# Side-chain changes in an antibody Fv against a PIN domain protein

The target is a PIN domain-containing protein from Alphaproteobacteria, and the sequence used may be just one domain of it. The site is mostly helical, with a few loop residues, and mixes hydrophobic side chains with polar and charged ones.

Target sequence: MTPLLDTHVLVFLANHNAGRLPAPMLDAIDSAVQSPRVSVASLWEIALKVRAGKLAIDIPPPALPIYCRDMGFVTLPIASEHVLTELDLLPPTRDPFDRLLLAQAQVEGLRLMTLDRALVDHPLAWRAEA

Starting Fv: VH: QVQLQESGPGLVKPSETLSLTCTVSGFSIIYNDWHWVRQAPGKGLEWLGVIRPGGITRYNTPFTSRLTISVDTSKNQFSLKLSSVTAADTAVYYCARSFWVYFDHWGQGTLVTVSS VL: EIVLTQSPDFQSVTPKEKVTITCRASQSVRDSLHWYQQKPDQSPKLLIKHATTLMSGIPSRFSGSGSGTDFTLTINSLEAEDAATYYCQQGYGKLTTFGQGTKLEIK

This is the structural model for those sequences.
Amino acid sequence: MTPLLDTHVLVFLANHNAGRLPAPMLDAIDSAVQSPRVSVASLWEIALKVRAGKLAIDIPPPALPIYCRDMGFVTLPIASEHVLTELDLLPPTRDPFDRLLLAQAQVEGLRLMTLDRALVDHPLAWRAEA
Amino acid sequence: QVQLQESGPGLVKPSETLSLTCTVSGFSIIYNDWHWVRQAPGKGLEWLGVIRPGGITRYNTPFTSRLTISVDTSKNQFSLKLSSVTAADTAVYYCARSFWVYFDHWGQGTLVTVSS
Amino acid sequence: EIVLTQSPDFQSVTPKEKVTITCRASQSVRDSLHWYQQKPDQSPKLLIKHATTLMSGIPSRFSGSGSGTDFTLTINSLEAEDAATYYCQQGYGKLTTFGQGTKLEIK
Repeated sequence: MTPLLDTHVLVFLANHNAGRLPAPMLDAIDSAVQSPRVSVASLWEIALKVRAGKLAIDIPPPALPIYCRDMGFVTLPIASEHVLTELDLLPPTRDPFDRLLLAQAQVEGLRLMTLDRALVDHPLAWRAEA
Repeated sequence: QVQLQESGPGLVKPSETLSLTCTVSGFSIIYNDWHWVRQAPGKGLEWLGVIRPGGITRYNTPFTSRLTISVDTSKNQFSLKLSSVTAADTAVYYCARSFWVYFDHWGQGTLVTVSS
Repeated sequence: EIVLTQSPDFQSVTPKEKVTITCRASQSVRDSLHWYQQKPDQSPKLLIKHATTLMSGIPSRFSGSGSGTDFTLTINSLEAEDAATYYCQQGYGKLTTFGQGTKLEIK
């Protein structure tokens, strides 16, 4: 299943903190048959948090698209379908970024790769295969 | 097949700058993290630093004032400069590629001797 | 800085015997602990990634175990070609580090 990287996963990779990710996640990023997706919504969330002083990132936000391309990730634009689709199952959180990422995963047939405790049990969450 | 090859002078005088180049073949340098690791004679492996996509570097703490790692994407090469060398900098120098958290490809290593 | 301490520093071993090498981290590295083999005058070779995952082409007599702070590399029937120095390496921190090495010689 093609992973859609949650914002925190992208931040760990961009900050040279890949060691903070579980080994099954790193292996899946490496072995994905289809290139992992990074949403423009995640890039926007990072930019907002950096401007607000709430996130330190080693790669300046304008360079993140180039970083993603160079790592072999595919940037996923936000389409009207992504923002207009009702989720089949709502997450327990009200965070609009989380809801948008889940809607993109639903529409595009992706699985959200996340460490967020509110999301890890969601049917659209990525899981390591047993 | 990815191959890494170190090159540069094998002898450097004390107080001068040690300069090495790693040439990467079979893979584009822009996609991964590229490292320098050294090994003094009879000693263990010592990580020096990394350059990653976008030219961002990170250096091991003892080397932050003396080490510069740079990349030349047009030649598919990355380089090490270590200034103000002493005999303690005598070592075999390896270039290596990391895949996130481990080193999956290594160069053959080159001995650099710091001697008058 | 995350310090990795290997034990033993040196071991002389008989072929066909089981060899155990340990690596202890000064703080948790979770599963980001990797093992390398270095033969004389050669570059290091990755044996095991993520504490337990054997790399393709590495003989099945090699295995790894552990998580957090305590890790073990096991050779389950030592062969003459296994005479080498073995290193652990952590990739958890922003600054990667190596253990000091364990040299194995064949008796």

All structures and all shifts in binding described here were computed rather than measured. Numbering is sequential along each chain and follows no antibody scheme. Binder residues are always marked heavy or light, and unmarked residues belong to the target. Each trial was made on the working design, the best variant up to that point, and compared with it.

## 1. Heavy positions 52 and 99

In terms of binding the target, R to A at heavy position 52 together with F to R at heavy position 99 was predicted to make the binder far superior to the start. In CDR-H3, heavy F99 had rested against D30, whereas heavy R99 formed a salt bridge with that acid. In CDR-H2, heavy R52 had hydrogen-bonded to the A14 backbone and leaned on H16, which the alanine only grazed.

Elsewhere, heavy I30 met D70, heavy I56 met I59 and heavy R58 met H16, while heavy W100 lost F73. Charge pairing and relief of crowding may both have helped, but this trial could not separate them. Both changes were carried forward.

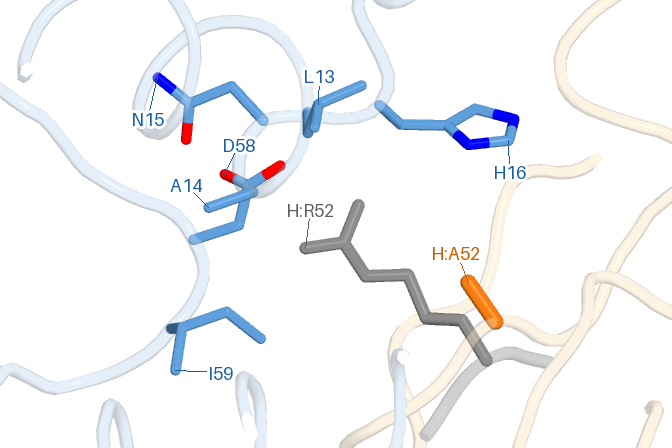
R to A at heavy position 52, with the old side chain gray, the new one orange and target residues, including A14, H16 and D58, blue. Throughout, dashed lines are the polar contacts of just the one model drawn; the discussion ignores those that don't recur across predictions.

## 2. Light position 92

Predicted binding after Y to F at light position 92 was on par with that of the working design. This CDR-L3 ring still lay against G19 and R20, but removing its hydroxyl ended a hydrogen bond to R20. Heavy I30 also left D70. The hydroxyl appeared dispensable, though the working design kept tyrosine.

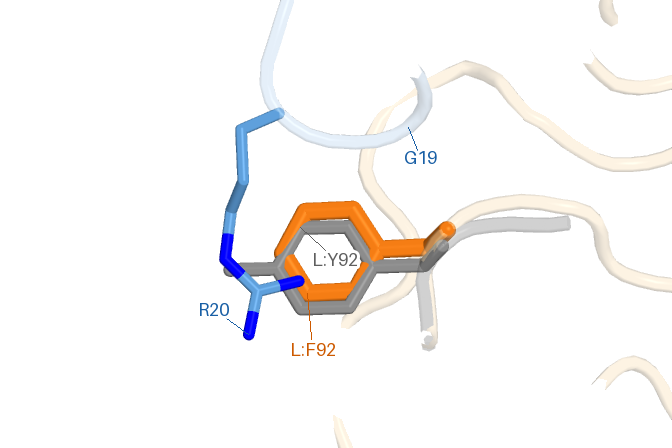
Y to F at light position 92, beside target G19 and R20.

## 3. Heavy position 56 and light position 92

After I to R at heavy position 56 and Y to E at light position 92, the computed affinity was far lower. Heavy I56, in CDR-H2, had packed against D58 and I59, and light Y92 against G19 and R20. The variant could not be placed reliably on the target, so its contacts are unknown. Putting charges at two packing positions may have disrupted the fit, but neither change can be blamed alone. Both were dropped.

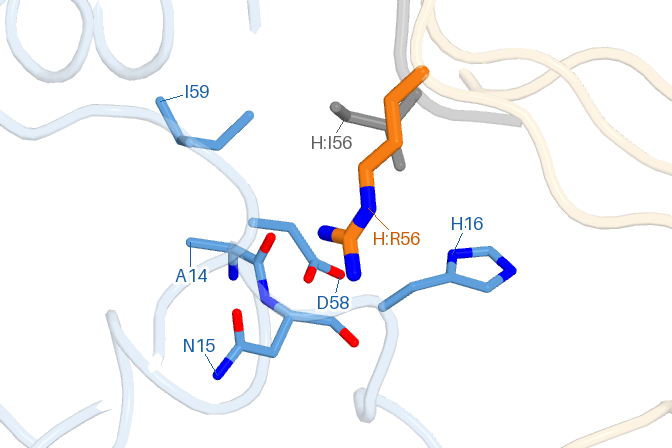
I to R at heavy position 56, with the variant overlaid on the earlier design's pose, near target H16, D58 and I59.

## 4. Heavy position 99

On this prediction, R to S at heavy position 99 would make binding weaker. The salt bridge with D30 became a hydrogen bond, and heavy W100 traded its packing against D30 for contact with F73. A short, neutral hydroxyl was probably a poorer partner for the carboxylate than a positive charge. Arginine stayed.

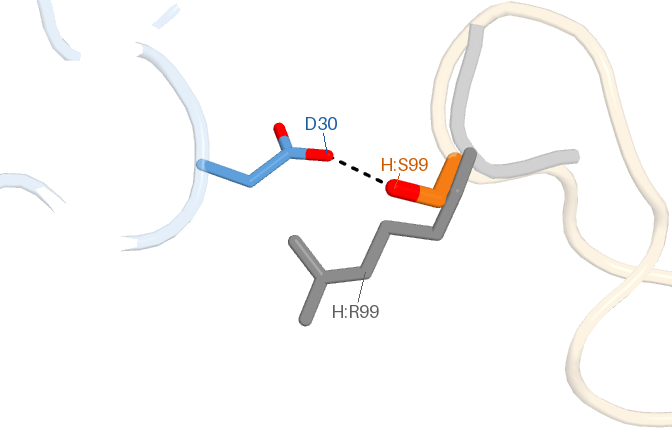
R to S at heavy position 99, beside target D30.

## 5. Heavy position 101

For binding the target, V to T at heavy position 101 was expected to leave the binder inferior to the working design. The CDR-H3 valine had touched both A18 and L26. Threonine kept only A18, although heavy A52 gained contact with H16. Threonine has nearly valine's shape, with a hydroxyl in place of one methyl, so the loss suggests that this patch prefers a nonpolar partner. Valine was retained.

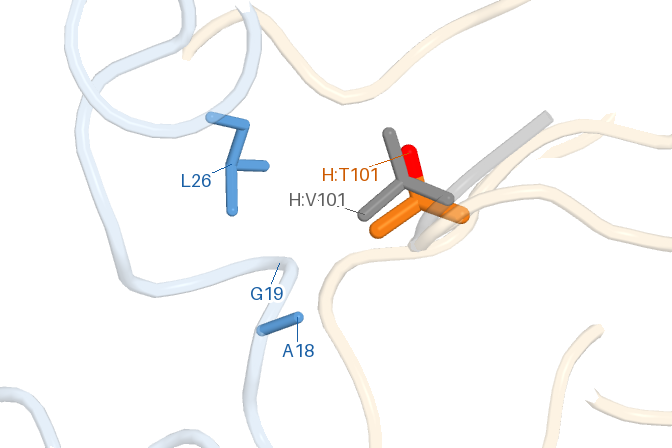
V to T at heavy position 101, near target A18, G19 and L26.

## 6. Heavy position 99

Modelled binding after R to M at heavy position 99 was worse than that of the working design. Methionine reached D30 and lay against it, but could not form the salt bridge. Read alongside the serine result, this suggests that neither length nor hydrogen bonding alone replaces the charge. The change was discarded.

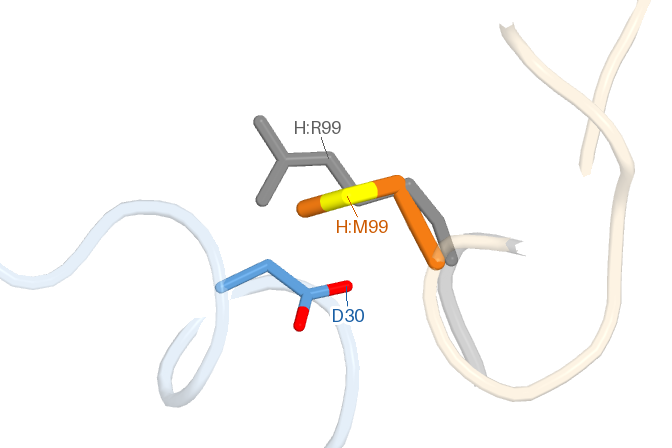
R to M at heavy position 99, beside target D30.

## 7. Heavy position 31

After Y to G at heavy position 31, the predicted affinity was much higher. The CDR-H1 tyrosine had pressed against D70, whereas glycine merely brushed D70 and M71. Heavy A52 also settled against H16. These contacts do not explain so large a gain. The ring may have crowded the acidic D70, or glycine may have allowed a more comfortable loop shape. The change joined the working design.

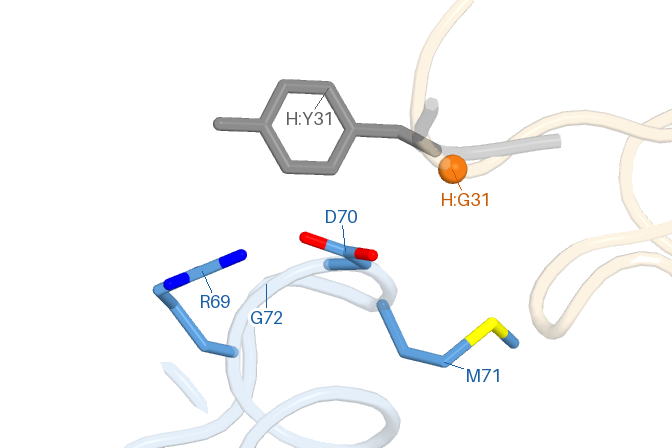
Y to G at heavy position 31, near target R69, D70, M71 and G72.

## 8. Light position 92

By this prediction, Y to P at light position 92 would weaken binding. Tyrosine had packed against R20 and hydrogen-bonded to it, while proline touched only G19. Farther away, heavy D33 and heavy A52 lost their contacts with H16, heavy V50 gained one, and heavy W100 lost I29. Proline lacks the broad face shared by tyrosine and phenylalanine, and it restricts the backbone. Either could account for the result, and the change was not kept.

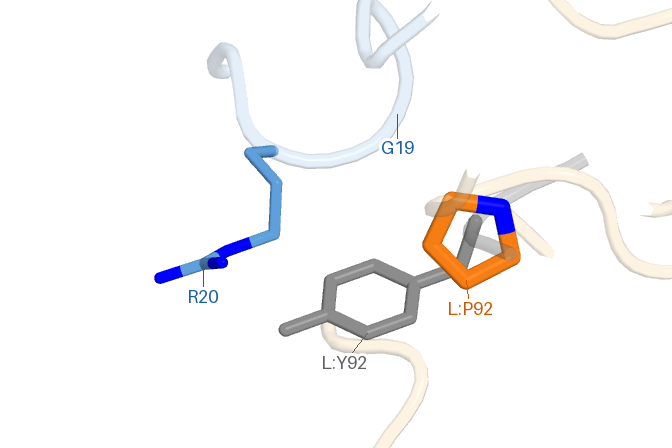
Y to P at light position 92, beside target G19 and R20.

## 9. Heavy position 58

In terms of predicted binding, R to Y at heavy position 58 made the binder superior to the working design. The CDR-H2 arginine had formed a salt bridge with target D58 and a hydrogen bond to the N15 backbone. Tyrosine instead lay against H16 and target D58, hydrogen-bonding to the latter.

Light K94 took over both of the arginine's former interactions, and light Y92 regained G19. Heavy A52 left H16, and light H50 lost its hydrogen bond to D27. The gain plausibly came from adding a ring while the lysine kept the acid paired. Tyrosine was carried forward.

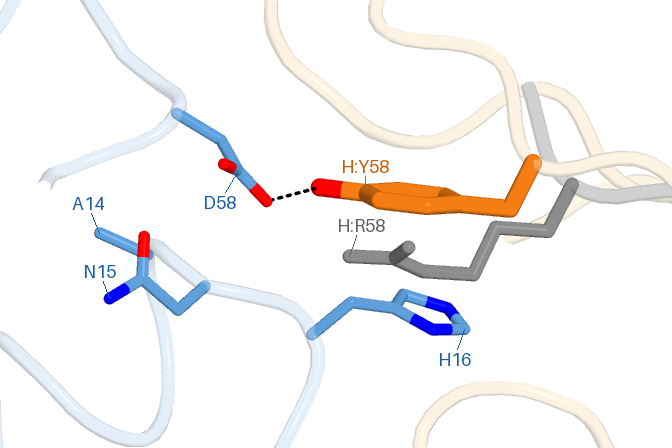
R to Y at heavy position 58, near target N15, H16 and D58.

## 10. Heavy position 53

Computed binding after P to I at heavy position 53 roughly matched that of the working design. This CDR-H2 proline had rested on Y67 and M71, and isoleucine kept both while adding D70. A hydrocarbon touching an acidic residue may simply offer little. Proline stayed.

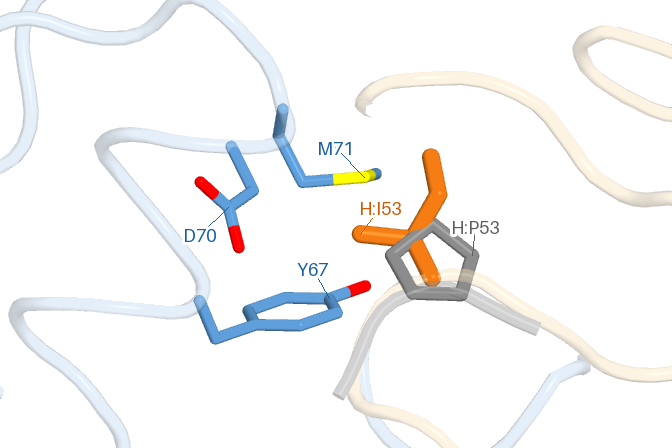
P to I at heavy position 53, near target Y67, D70 and M71.

## 11. Heavy positions 58 and 101

After Y to D at heavy position 58 and V to T at heavy position 101, the expected affinity was lower. The aspartate hydrogen-bonded to H16 but lost the ring's packing and its bond to target D58. Threonine again kept A18 and lost L26. Heavy R99 gave up a hydrogen bond to the M71 backbone while packing against D30, and heavy A52 and heavy I56 met H16 and target D58, respectively.

Two nearby acids may repel, but the threonine had already been unfavorable alone, so the aspartate's share is uncertain. Neither change was kept.

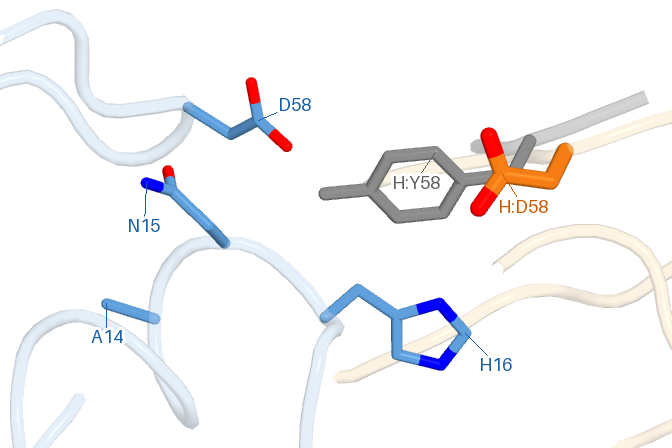
Y to D at heavy position 58, near target N15, H16 and D58.

## 12. Light position 91

On this prediction, G to S at light position 91 would make little difference to binding. Both residues only skimmed G19 from CDR-L3. Light S32 gained a hydrogen bond to the G19 backbone and heavy I56 met target D58, while light Y92 lost G19 and light K94 lost its bond to N15. These shifts may have cancelled out. Glycine remained.

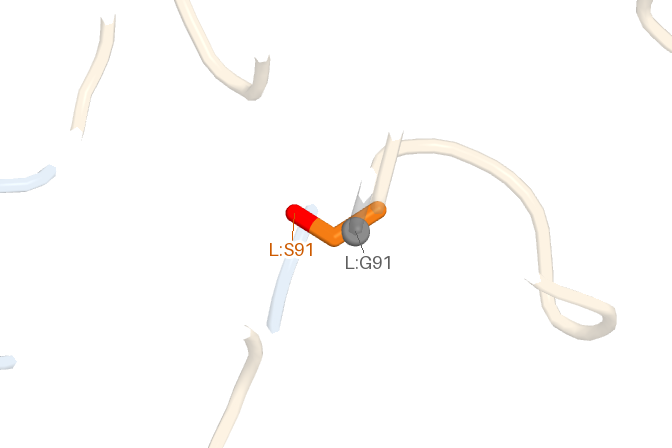
G to S at light position 91, with no target residue near enough to be drawn.

## 13. Light position 30

As for binding the target, R to Y at light position 30 was predicted to leave the binder on par with the working design. The CDR-L1 arginine had hydrogen-bonded to the R20 backbone, and tyrosine found no lasting contact. That bond apparently contributed little. The working design was unchanged.

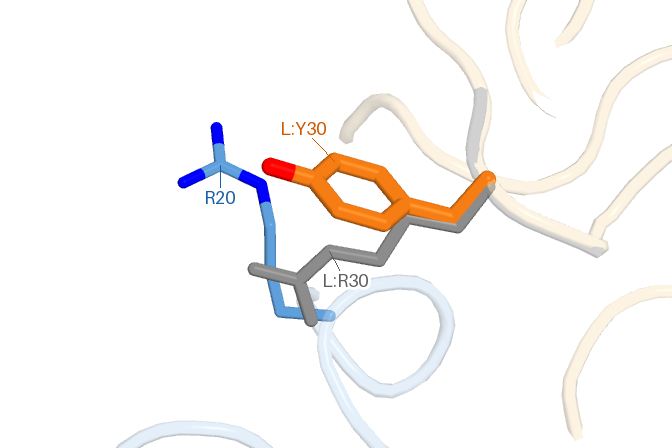
R to Y at light position 30, beside target R20.

## 14. Heavy position 58

Predicted binding after Y to G at heavy position 58 was worse than that of the working design. Glycine kept none of the tyrosine's contacts with H16 and target D58. Light K94 also lost its salt bridge, though light H50 recovered its hydrogen bond to D27. The ring probably mattered both for its own contacts and for supporting the lysine's, and it was retained.

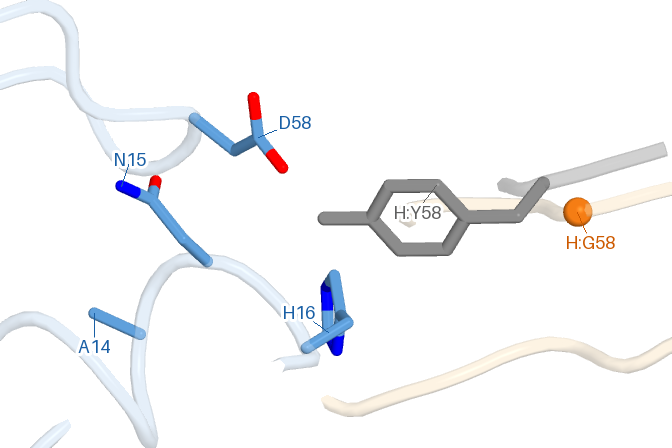
Y to G at heavy position 58, near target N15, H16 and D58.

## 15. Heavy position 33

After D to I at heavy position 33, the modelled affinity was about the same. The CDR-H1 aspartate had hydrogen-bonded to H16, which isoleucine scarcely reached. Heavy W100 stopped packing against D30, and light K94 exchanged its bond to N15 for contact with N17. The aspartate's hydrogen bond may have only repaid the cost of shedding water from its charge. The change was not adopted.

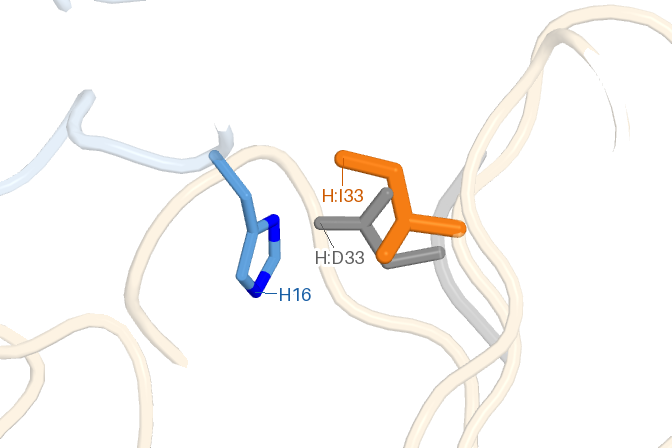
D to I at heavy position 33, beside target H16.

## The final design

The best design was the one from trial 9, predicted to bind far better than the start. It carried four heavy-chain changes: Y to G at position 31, R to A at position 52, R to Y at position 58 and F to R at position 99.

Final Fv: VH: QVQLQESGPGLVKPSETLSLTCTVSGFSIIGNDWHWVRQAPGKGLEWLGVIAPGGITYYNTPFTSRLTISVDTSKNQFSLKLSSVTAADTAVYYCARSRWVYFDHWGQGTLVTVSS VL: EIVLTQSPDFQSVTPKEKVTITCRASQSVRDSLHWYQQKPDQSPKLLIKHATTLMSGIPSRFSGSGSGTDFTLTINSLEAEDAATYYCQQGYGKLTTFGQGTKLEIK

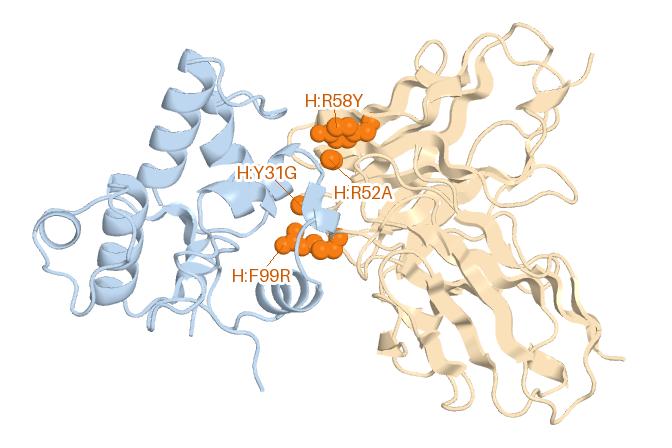
The whole final complex, with the target pale blue, the binder pale orange and the side chains that differ from the start as orange spheres.

## What this target wants from a binder

The predictions favor a CDR-H3 that combines charge with hydrophobic packing: arginine at heavy 99 for D30, and nonpolar valine at heavy 101 for A18 and L26. Between them, heavy W100 lay against L13, A18, L26, I29, D30 and M71. It appears central, although it was never varied.

Around this core, they favor tyrosine at heavy 58 against H16 and target D58, with light K94 pairing that acid, and an aromatic ring at light 92 over G19 and R20. Glycine is preferred to tyrosine at heavy 31, while alanine at heavy 52 is supported only as half of a paired change. Heavy 33, heavy 53, light 30 and light 91 each tolerated the one alternative tried.

The predictions argue against a neutral residue at heavy 99, a hydroxyl at heavy 101, removing the ring at heavy 58, proline at light 92, and arginine at heavy 56 combined with glutamate at light 92.